# An antibody meets a charged loop of a DUF3597 protein

Let's begin with an arginine, sitting beside an aspartate in a loop of our target, a bacterial DUF3597 domain-containing protein. Our binder is an antibody Fv. Every structure and binding outcome here comes from computation rather than experiment.

Here is the target: MGIFSSIKNAIFGDDEDEKKAPPPQPRPVPTPAASPTPQAKAMNAIDVVARLSAKPGADRLNWKTSIVDLFKLLDLDPSYENRKELAQELGRTDYSGSAEDNIWLHRATMAEIAKNGGKVPPEMLN

And here is the starting binder: VH: QVQLQQSGPRLVRPSQTLSLTCAISGDSISNSNGRWSWIRQSPSRGLEWLGRTNYDGRWSNYYAVSVKSRITVNPDTSRNQFTLQLNSVTPEDTALYYCARYSHSSEDDTNREYWGQGTLVTVSS VL: QSALTQPASVSGSPGQSITISCTGTSSDVGYIYFVSWYQQHPDKAPKVLLYDVNKRASGVSSRFSGSKSGNTASLTISGLQAEDQADYHCSSSAGNGRYVFGGGTKLTVL

In silico complex, binder last:
Amino acid sequence: MGIFSSIKNAIFGDDEDEKKAPPPQPRPVPTPAASPTPQAKAMNAIDVVARLSAKPGADRLNWKTSIVDLFKLLDLDPSYENRKELAQELGRTDYSGSAEDNIWLHRATMAEIAKNGGKVPPEMLN
Amino acid sequence: QVQLQQSGPRLVRPSQTLSLTCAISGDSISNSNGRWSWIRQSPSRGLEWLGRTNYDGRWSNYYAVSVKSRITVNPDTSRNQFTLQLNSVTPEDTALYYCARYSHSSEDDTNREYWGQGTLVTVSS
Amino acid sequence: QSALTQPASVSGSPGQSITISCTGTSSDVGYIYFVSWYQQHPDKAPKVLLYDVNKRASGVSSRFSGSKSGNTASLTISGLQAEDQADYHCSSSAGNGRYVFGGGTKLTVL
Repeated sequence: MGIFSSIKNAIFGDDEDEKKAPPPQPRPVPTPAASPTPQAKAMNAIDVVARLSAKPGADRLNWKTSIVDLFKLLDLDPSYENRKELAQELGRTDYSGSAEDNIWLHRATMAEIAKNGGKVPPEMLN
Repeated sequence: QVQLQQSGPRLVRPSQTLSLTCAISGDSISNSNGRWSWIRQSPSRGLEWLGRTNYDGRWSNYYAVSVKSRITVNPDTSRNQFTLQLNSVTPEDTALYYCARYSHSSEDDTNREYWGQGTLVTVSS
Repeated sequence: QSALTQPASVSGSPGQSITISCTGTSSDVGYIYFVSWYQQHPDKAPKVLLYDVNKRASGVSSRFSGSKSGNTASLTISGLQAEDQADYHCSSSAGNGRYVFGGGTKLTVL
């Protein structure tokens, strides 16, 4: 299991996602003309900031900007080896563990979470 | 260098609101690294964290599940202090109340907890 | 609080080492990097011994050390002394920005 898969599982970790999504139409539509458009409900992605903010210790970690603190929040070993493995999974083979590389790695991780159905604020993708 | 000075009544009648104040010196309540908390202690329940307020672009409040329907922690930036209000008290709320500053995430040795002196509050008729 | 479990009491003789455990017991209480330990003598306020699992507060003896493994943190007191007789509490971050305390452990020095 790769490092990104562990991150994804820690954020989205609802085992019910694999079983099935409940249908958005739980009851017979009494009259189609009476329904307001509930698109926001049916189209809601997982709010990543809300999920991470609810985790134990979130208020003590700079997980919004630090890949090391994100690993700690997710109870993952923040070692250089694991960060390097994540960087390779995300398409970068020259990761050195520098501050610049860690800033890139955090952004790339958030971008990949967004591709996998997470709602991520634009300021975290810069 | 951070000091927390508590004040407030020591006797509160059942069904009334317990209100305590914690004055801060050596730091600002708007410091984004500060987590301004209330804790209480009784012989039967030991130490209980009750709630906190903090600022990081906006004010946020967090409360223990056991009291969240009755508690409010309010910052007061003009006086550099924060208050505890606990509504509808019963004798089970009799305890020694502390305020404290916890730090947001930090890598240096200056991020330590600071505690007020404690206020024993009795809830009795 | 049921979220952190400590033994109710431990005892040891002067010069021995003792260990006090603190275990997270619910899914809402994550046990991560922010465990603190407190010493409390009778009629005194709690005093922080350790924070962030294993970092000693200023002025705290190196006889006090901390560790964690999985969902359990440990406070170890080596070279036990009579003045170490006190109550010991752990605390941890919990979900949704909360903190929790353990039930406390009474240490008796025989």

Binder residues carry H: for the heavy chain or L: for the light, numbered sequentially along each, and target residues have no prefix. At the start, R60 forms a salt bridge with L:D52, and its neighbour D59 forms one with H:R52. Each variant is compared with the template, the best design so far.

## Y to E at position L:33, F to Y at L:34, S to W at L:93, A to R at L:94

At a quick pass, these light-chain mutations seem to hurt predicted binding. In the template, L:F34 in CDR-L1 rests against G57 and L61, while L:Y33 has no consistent partner. In CDR-L3, L:S93 and L:A94 graze the loop around P56.

The variant cannot be placed reliably. Larger side chains may crowd the loop, but we cannot blame any single mutation. We keep the starting design.

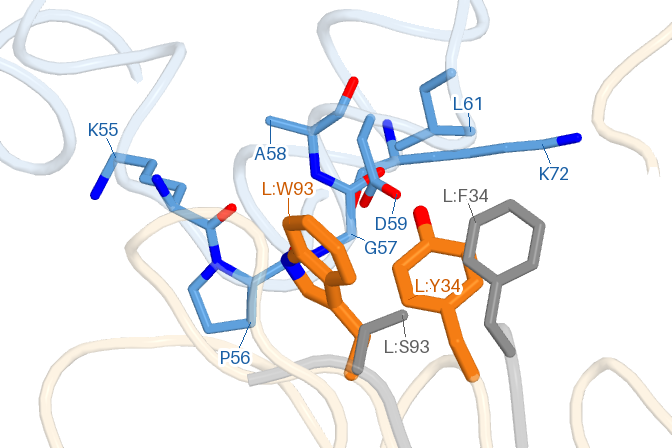
F to Y at position L:34 and S to W at L:93 are laid onto the template's pose near P56, G57 and L61, with old side chains gray, new ones orange and target residues blue. Here and below, any dashes link polar atoms that lie close in one sampled model; the text follows the consensus of the predictions, so the two can differ.

## N to G at position L:96

With glycine here, the binder is expected to hold the target less avidly. L:N96, in CDR-L3, makes a backbone-to-backbone hydrogen bond with A54. Glycine could make that bond too, yet the variant's placement is uncertain. Perhaps its flexibility unsettles the loop that presents the backbone. The asparagine stays.

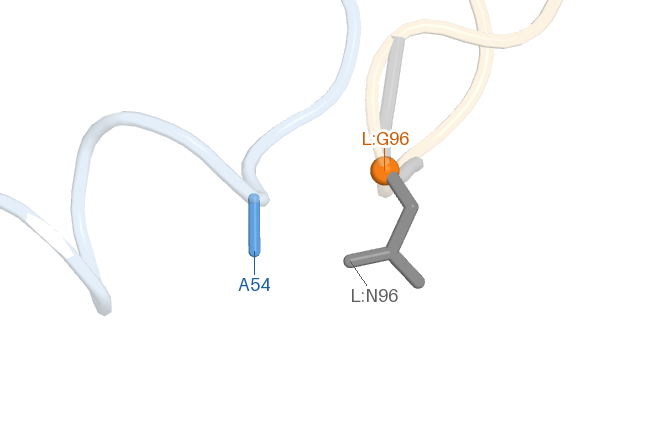
N to G at position L:96 is laid onto the template's pose beside A54.

## N to S at position H:31, S to V at H:103, I to F at L:32, Y to R at L:99

Engineered into the template, these mutations greatly tighten predicted binding. L:Y99 in CDR-L3 lies against R60. The arginine replacing it contacts both D59 and R60 and forms a salt bridge with D59, although it brings positive charge close to R60. Position H:103 loses its backbone hydrogen bond to R60, and H:31 and L:32 have no lasting contact before or after.

The binder also shifts. H:R35 now presses on D59 and hydrogen-bonds to N62 and the L61 backbone. H:R52 loses its salt bridge to D59, and H:H104 lets go of R60 and the D59 backbone. The new charge pair is a plausible contributor, but the credit belongs to the set. This variant becomes our template.

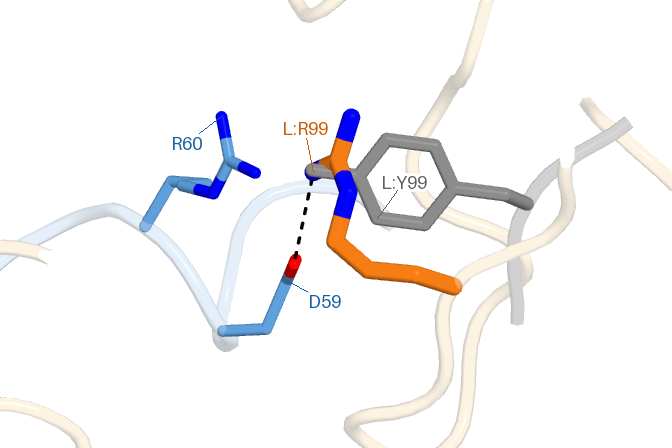
Y to R at position L:99 is shown with D59 and R60.

## Y to D at position H:102

Aspartate here, compared with the template, is predicted to reduce affinity. The CDR-H3 tyrosine leans on R60, whereas the aspartate finds no stable partner. As the binder shifts, H:R35 and H:R52 gain salt bridges to D59, but H:R35 nears the like charge of R60 and loses its D59 packing and its bonds to L61 and N62.

You might expect an acid to suit an arginine. Here, R60's flat guanidinium group seems better served by an aromatic ring, so we keep the tyrosine.

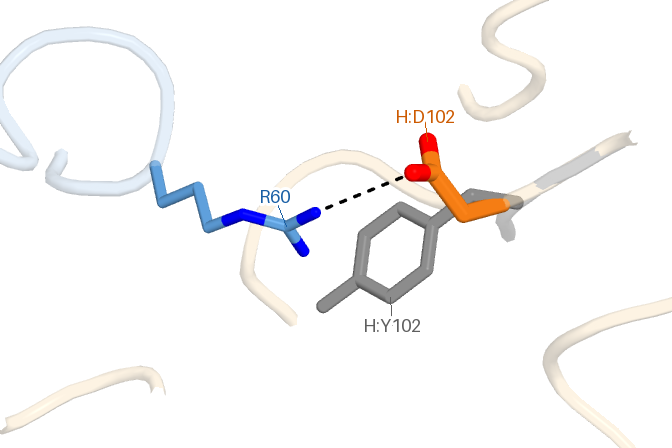
Y to D at position H:102 is shown with R60, the old binder laid onto the new pose.

## G to S at position L:95

Modelled binding improves under this mutation. The CDR-L3 glycine only brushes A54, K55 and P56, and the serine only brushes A54 and P56. Elsewhere, L:Y31 gains packing against D75, while L:S36 loses a hydrogen bond to R60 and L:N96 loses packing against A54.

These contacts don't readily explain the gain, though serine may steady the loop by restricting its backbone. We carry it forward in the new template.

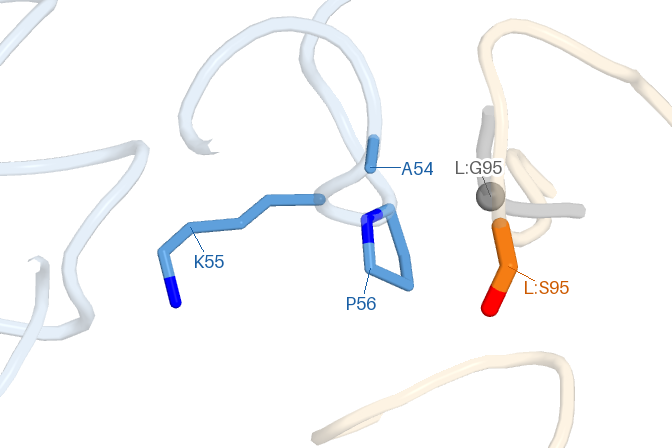
G to S at position L:95 is shown with A54, K55 and P56.

## G to A at position H:34, D to N at L:28, V to I at L:29, R to S at L:99

On a first look, this set seems to hurt predicted binding badly. In the template, H:G34 has no regular contact, and L:D28 and L:V29 just skim P56. L:R99, however, pairs with D59, and serine has neither its charge nor its reach. No dependable pose emerges. Losing the arginine is the likeliest cause, though it isn't tested alone. The template stands.

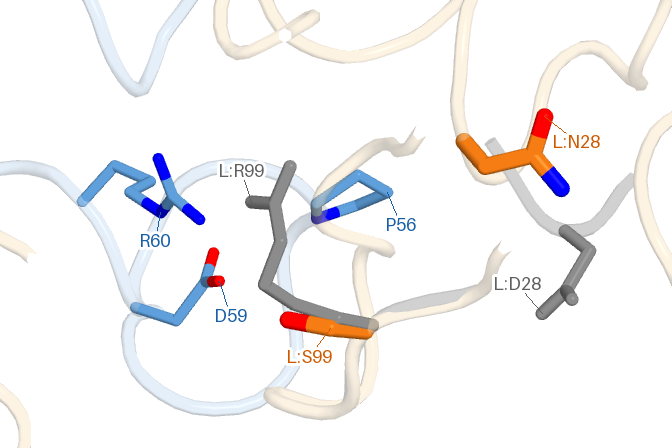
R to S at position L:99 and D to N at L:28 are laid onto the template's pose near P56, D59 and R60.

## H to W at position H:104

With tryptophan here, the binder is expected to bind far less avidly. This CDR-H3 histidine sits against L61, hydrogen-bonds to D69 and bonds through its backbone to N62. The variant has no trustworthy placement, which suggests that the larger ring cannot fit this partly polar spot with the same geometry. We keep the histidine.

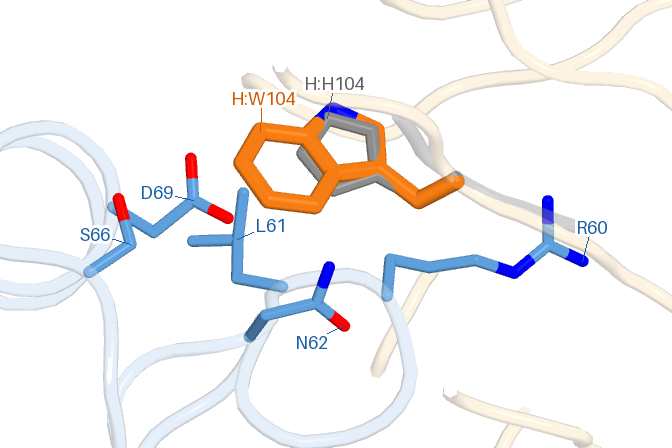
H to W at position H:104 is laid onto the template's pose near L61, N62 and D69.

## S to Y at position L:93

Built into the template, this tyrosine sharply loosens computed binding. By now L:S93 nestles against P56 and hydrogen-bonds to D59. Tyrosine also has a hydroxyl, but carries it at the far end of a bulky ring. The variant's pose is unresolved, so crowding remains an inference. Serine stays.

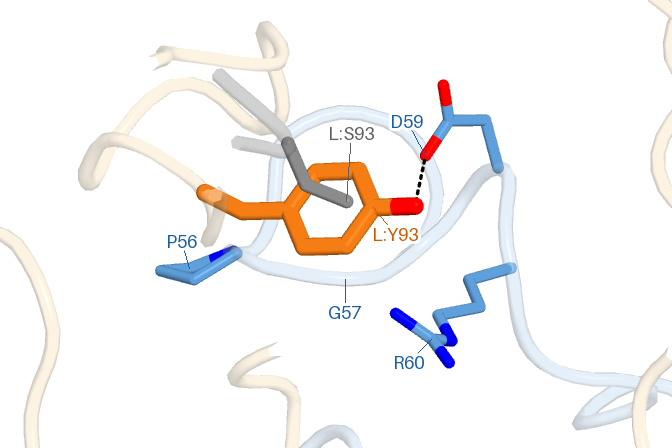
S to Y at position L:93 is shown with P56, G57, D59 and R60.

## R to Y at position H:52, D to W at H:56, R to K at H:58, Y to E at L:31

Against the template, these mutations are predicted to reduce affinity greatly. In the template's CDR-H2, H:R52 touches D59, H:D56 forms a salt bridge with K64, and H:R58 forms one with E123. L:Y31 lies against D75.

The variant docks differently. H:Y52 hydrogen-bonds to D77, H:W56 meets K72 and P78, and H:K58 and L:E31 have no settled partners. The new contacts apparently fail to replace the charge pairs, and a glutamate near D75 might add repulsion. We carry none of these forward.

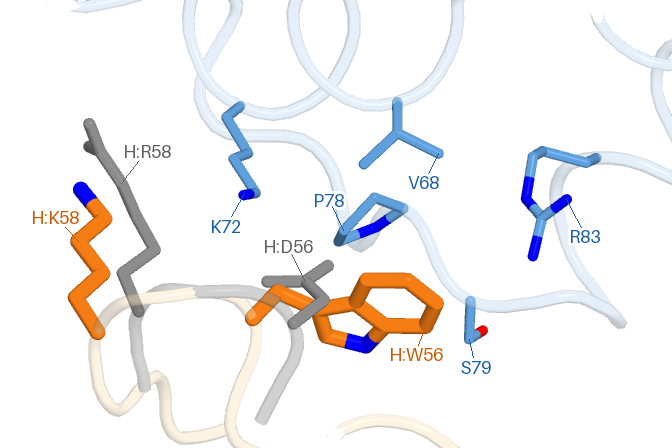
D to W at position H:56 and R to K at H:58 are shown with K72 and P78, the old binder laid onto the new pose.

## N to S at position H:33, D to W at H:56, Y to R at H:102, F to R at L:34

Predicted binding under this combination is severely impaired. The template sets H:N33 against N62, H:D56 against K64, H:Y102 against R60, and L:F34 across P56, G57 and L61.

Again we get a different pose. H:W56 rests on P56, H:S33 grazes it, H:R102 has no firm contact, and L:R34 forms a salt bridge with D75. Trading aromatic surfaces for positive charges probably spoils the original fit, though the individual effects are inseparable. The template is unchanged.

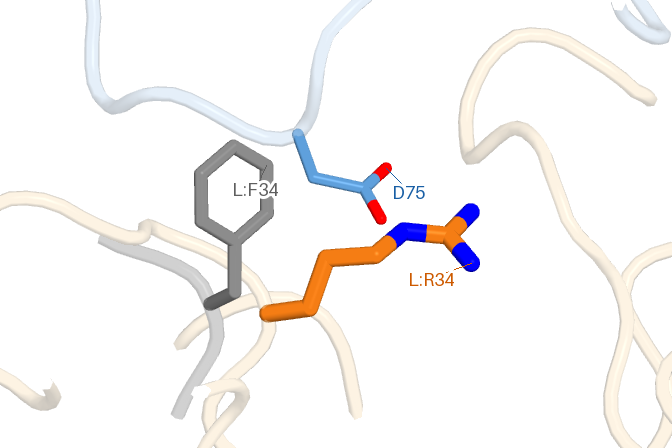
F to R at position L:34 is shown with D75, the old binder laid onto the new pose.

## S to R at position H:106

In brief, this arginine seems to do great harm to predicted binding. The CDR-H3 serine hydrogen-bonds to N62 and D69. Arginine could in principle pair with D69, but the variant finds no convincing pose. It may simply be too long for a place that a short hydroxyl already reaches. We retain serine.

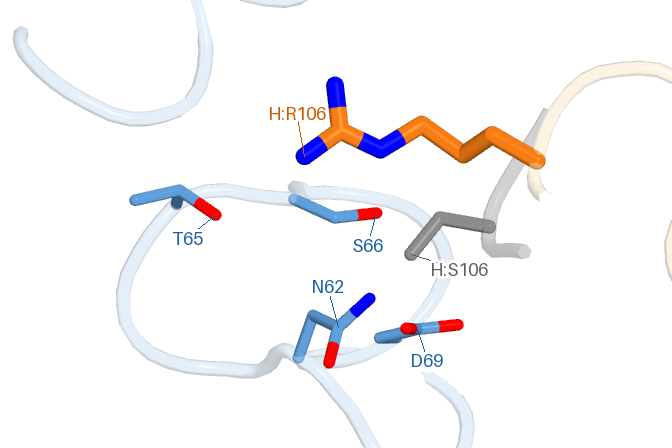
S to R at position H:106 is laid onto the template's pose near N62, S66 and D69.

## S to G at position L:93

With glycine here, the modelled binder holds the target far less avidly. Serine's packing against P56 and hydrogen bond to D59 give way to glancing contacts with P56, G57 and D59. H:R35 also loses its packing against D59. Taken with the tyrosine result, this suggests that the position needs a small side chain that can still hydrogen-bond. Serine stays again.

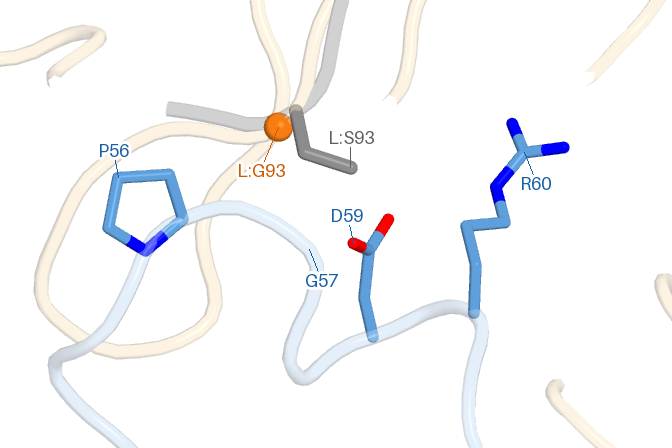
S to G at position L:93 is shown with P56, G57, D59 and R60.

## R to I at position H:35, D to N at H:56, R to N at H:58, G to R at L:30

Introduced together, these mutations greatly loosen predicted binding. H:R35, in CDR-H1, hydrogen-bonds to N62 and the backbones of D59 and L61. Isoleucine has no side-chain donors and merely rests on D59. H:N56 contacts V49 and hydrogen-bonds to S53 and K64, but the K64 salt bridge is gone, as is the one from H:58 to E123. Position L:30 loses its faint touch on P56.

In the shifted pose, H:Y62 meets A54 and L:F34 meets R60, while H:N33, H:H104 and H:S106 lose contacts with N62. Dismantling that polar network plausibly explains the decline. We keep the template.

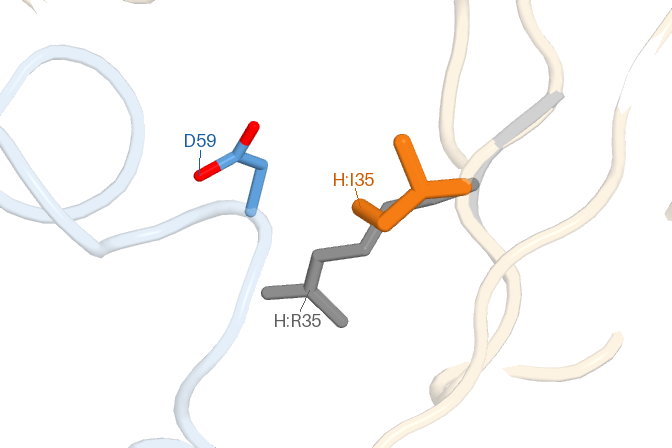
R to I at position H:35 is shown with D59, the old binder laid onto the new pose.

## Y to F at position H:102, S to V at H:106, G to K at L:30, Y to W at L:31

Relative to the template, this set is predicted to reduce affinity steeply. Phenylalanine and tryptophan keep rings at the positions that meet R60 and D75, and lysine adds bulk where glycine skims P56. Valine lacks the hydroxyl of H:S106, the partner of N62 and D69. That loss is a reasonable suspect, but with several mutations and no reliable pose, we cannot be sure. The template stands.

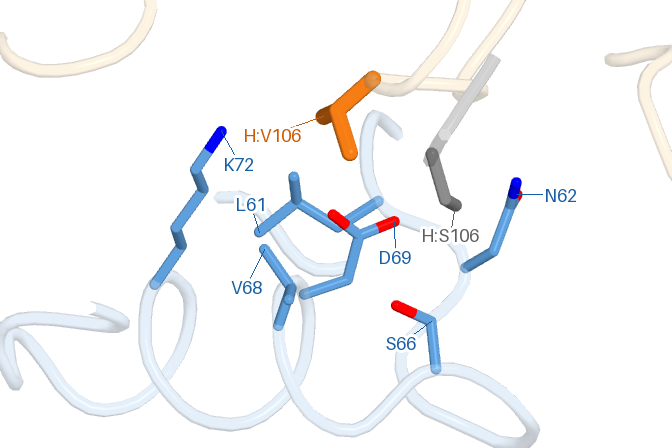
S to V at position H:106 is laid onto the template's pose near N62, D69 and K72.

## The resulting design and what this target wants

Our best design combines N to S at position H:31, S to V at H:103, I to F at L:32, G to S at L:95 and Y to R at L:99. It is predicted to bind far better than the start, with a confidently modelled interface.

Here is its sequence: VH: QVQLQQSGPRLVRPSQTLSLTCAISGDSISSSNGRWSWIRQSPSRGLEWLGRTNYDGRWSNYYAVSVKSRITVNPDTSRNQFTLQLNSVTPEDTALYYCARYVHSSEDDTNREYWGQGTLVTVSS VL: QSALTQPASVSGSPGQSITISCTGTSSDVGYFYFVSWYQQHPDKAPKVLLYDVNKRASGVSSRFSGSKSGNTASLTISGLQAEDQADYHCSSSASNGRRVFGGGTKLTVL

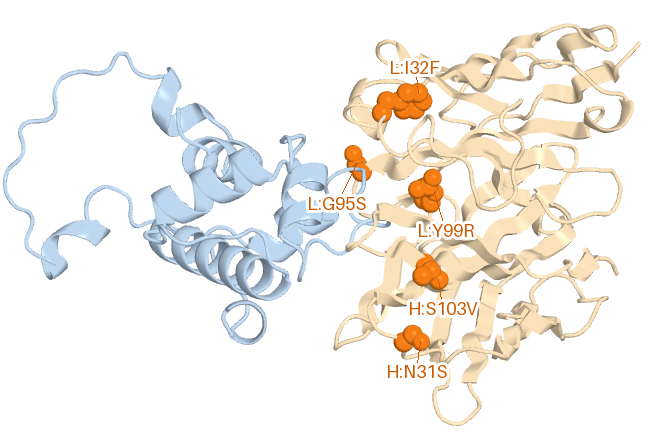
The whole final complex shows the target in pale blue and the binder in pale orange, with side chains that differ from the start as orange spheres.

Around D59, the predictions favor arginines at H:35, H:52 and L:99, with a small hydroxyl at L:93. R60 takes an aromatic ring at H:102 and an acid at H:113. For N62 and D69, the favored partners are compact and polar: H:N33, H:H104 and H:S106.

Farther out, the best model pairs H:D56 with K64, H:R58 with E123 and H:D109 with K72. It sets aromatic L:F34 against P56, G57 and L61, and L:Y31 against D75, although none of these outer positions is tested alone. The backbones of L:N96 and L:G97 bond to those of A54 and S53.

The predictions argue against glycine at L:93, L:95 or L:96, extra bulk at L:93, H:104 or H:106, and a charge in place of the ring at H:102. Above all, they favor side chains that fit this loop and preserve its hydrogen bonds, since an opposite charge nearby is not enough.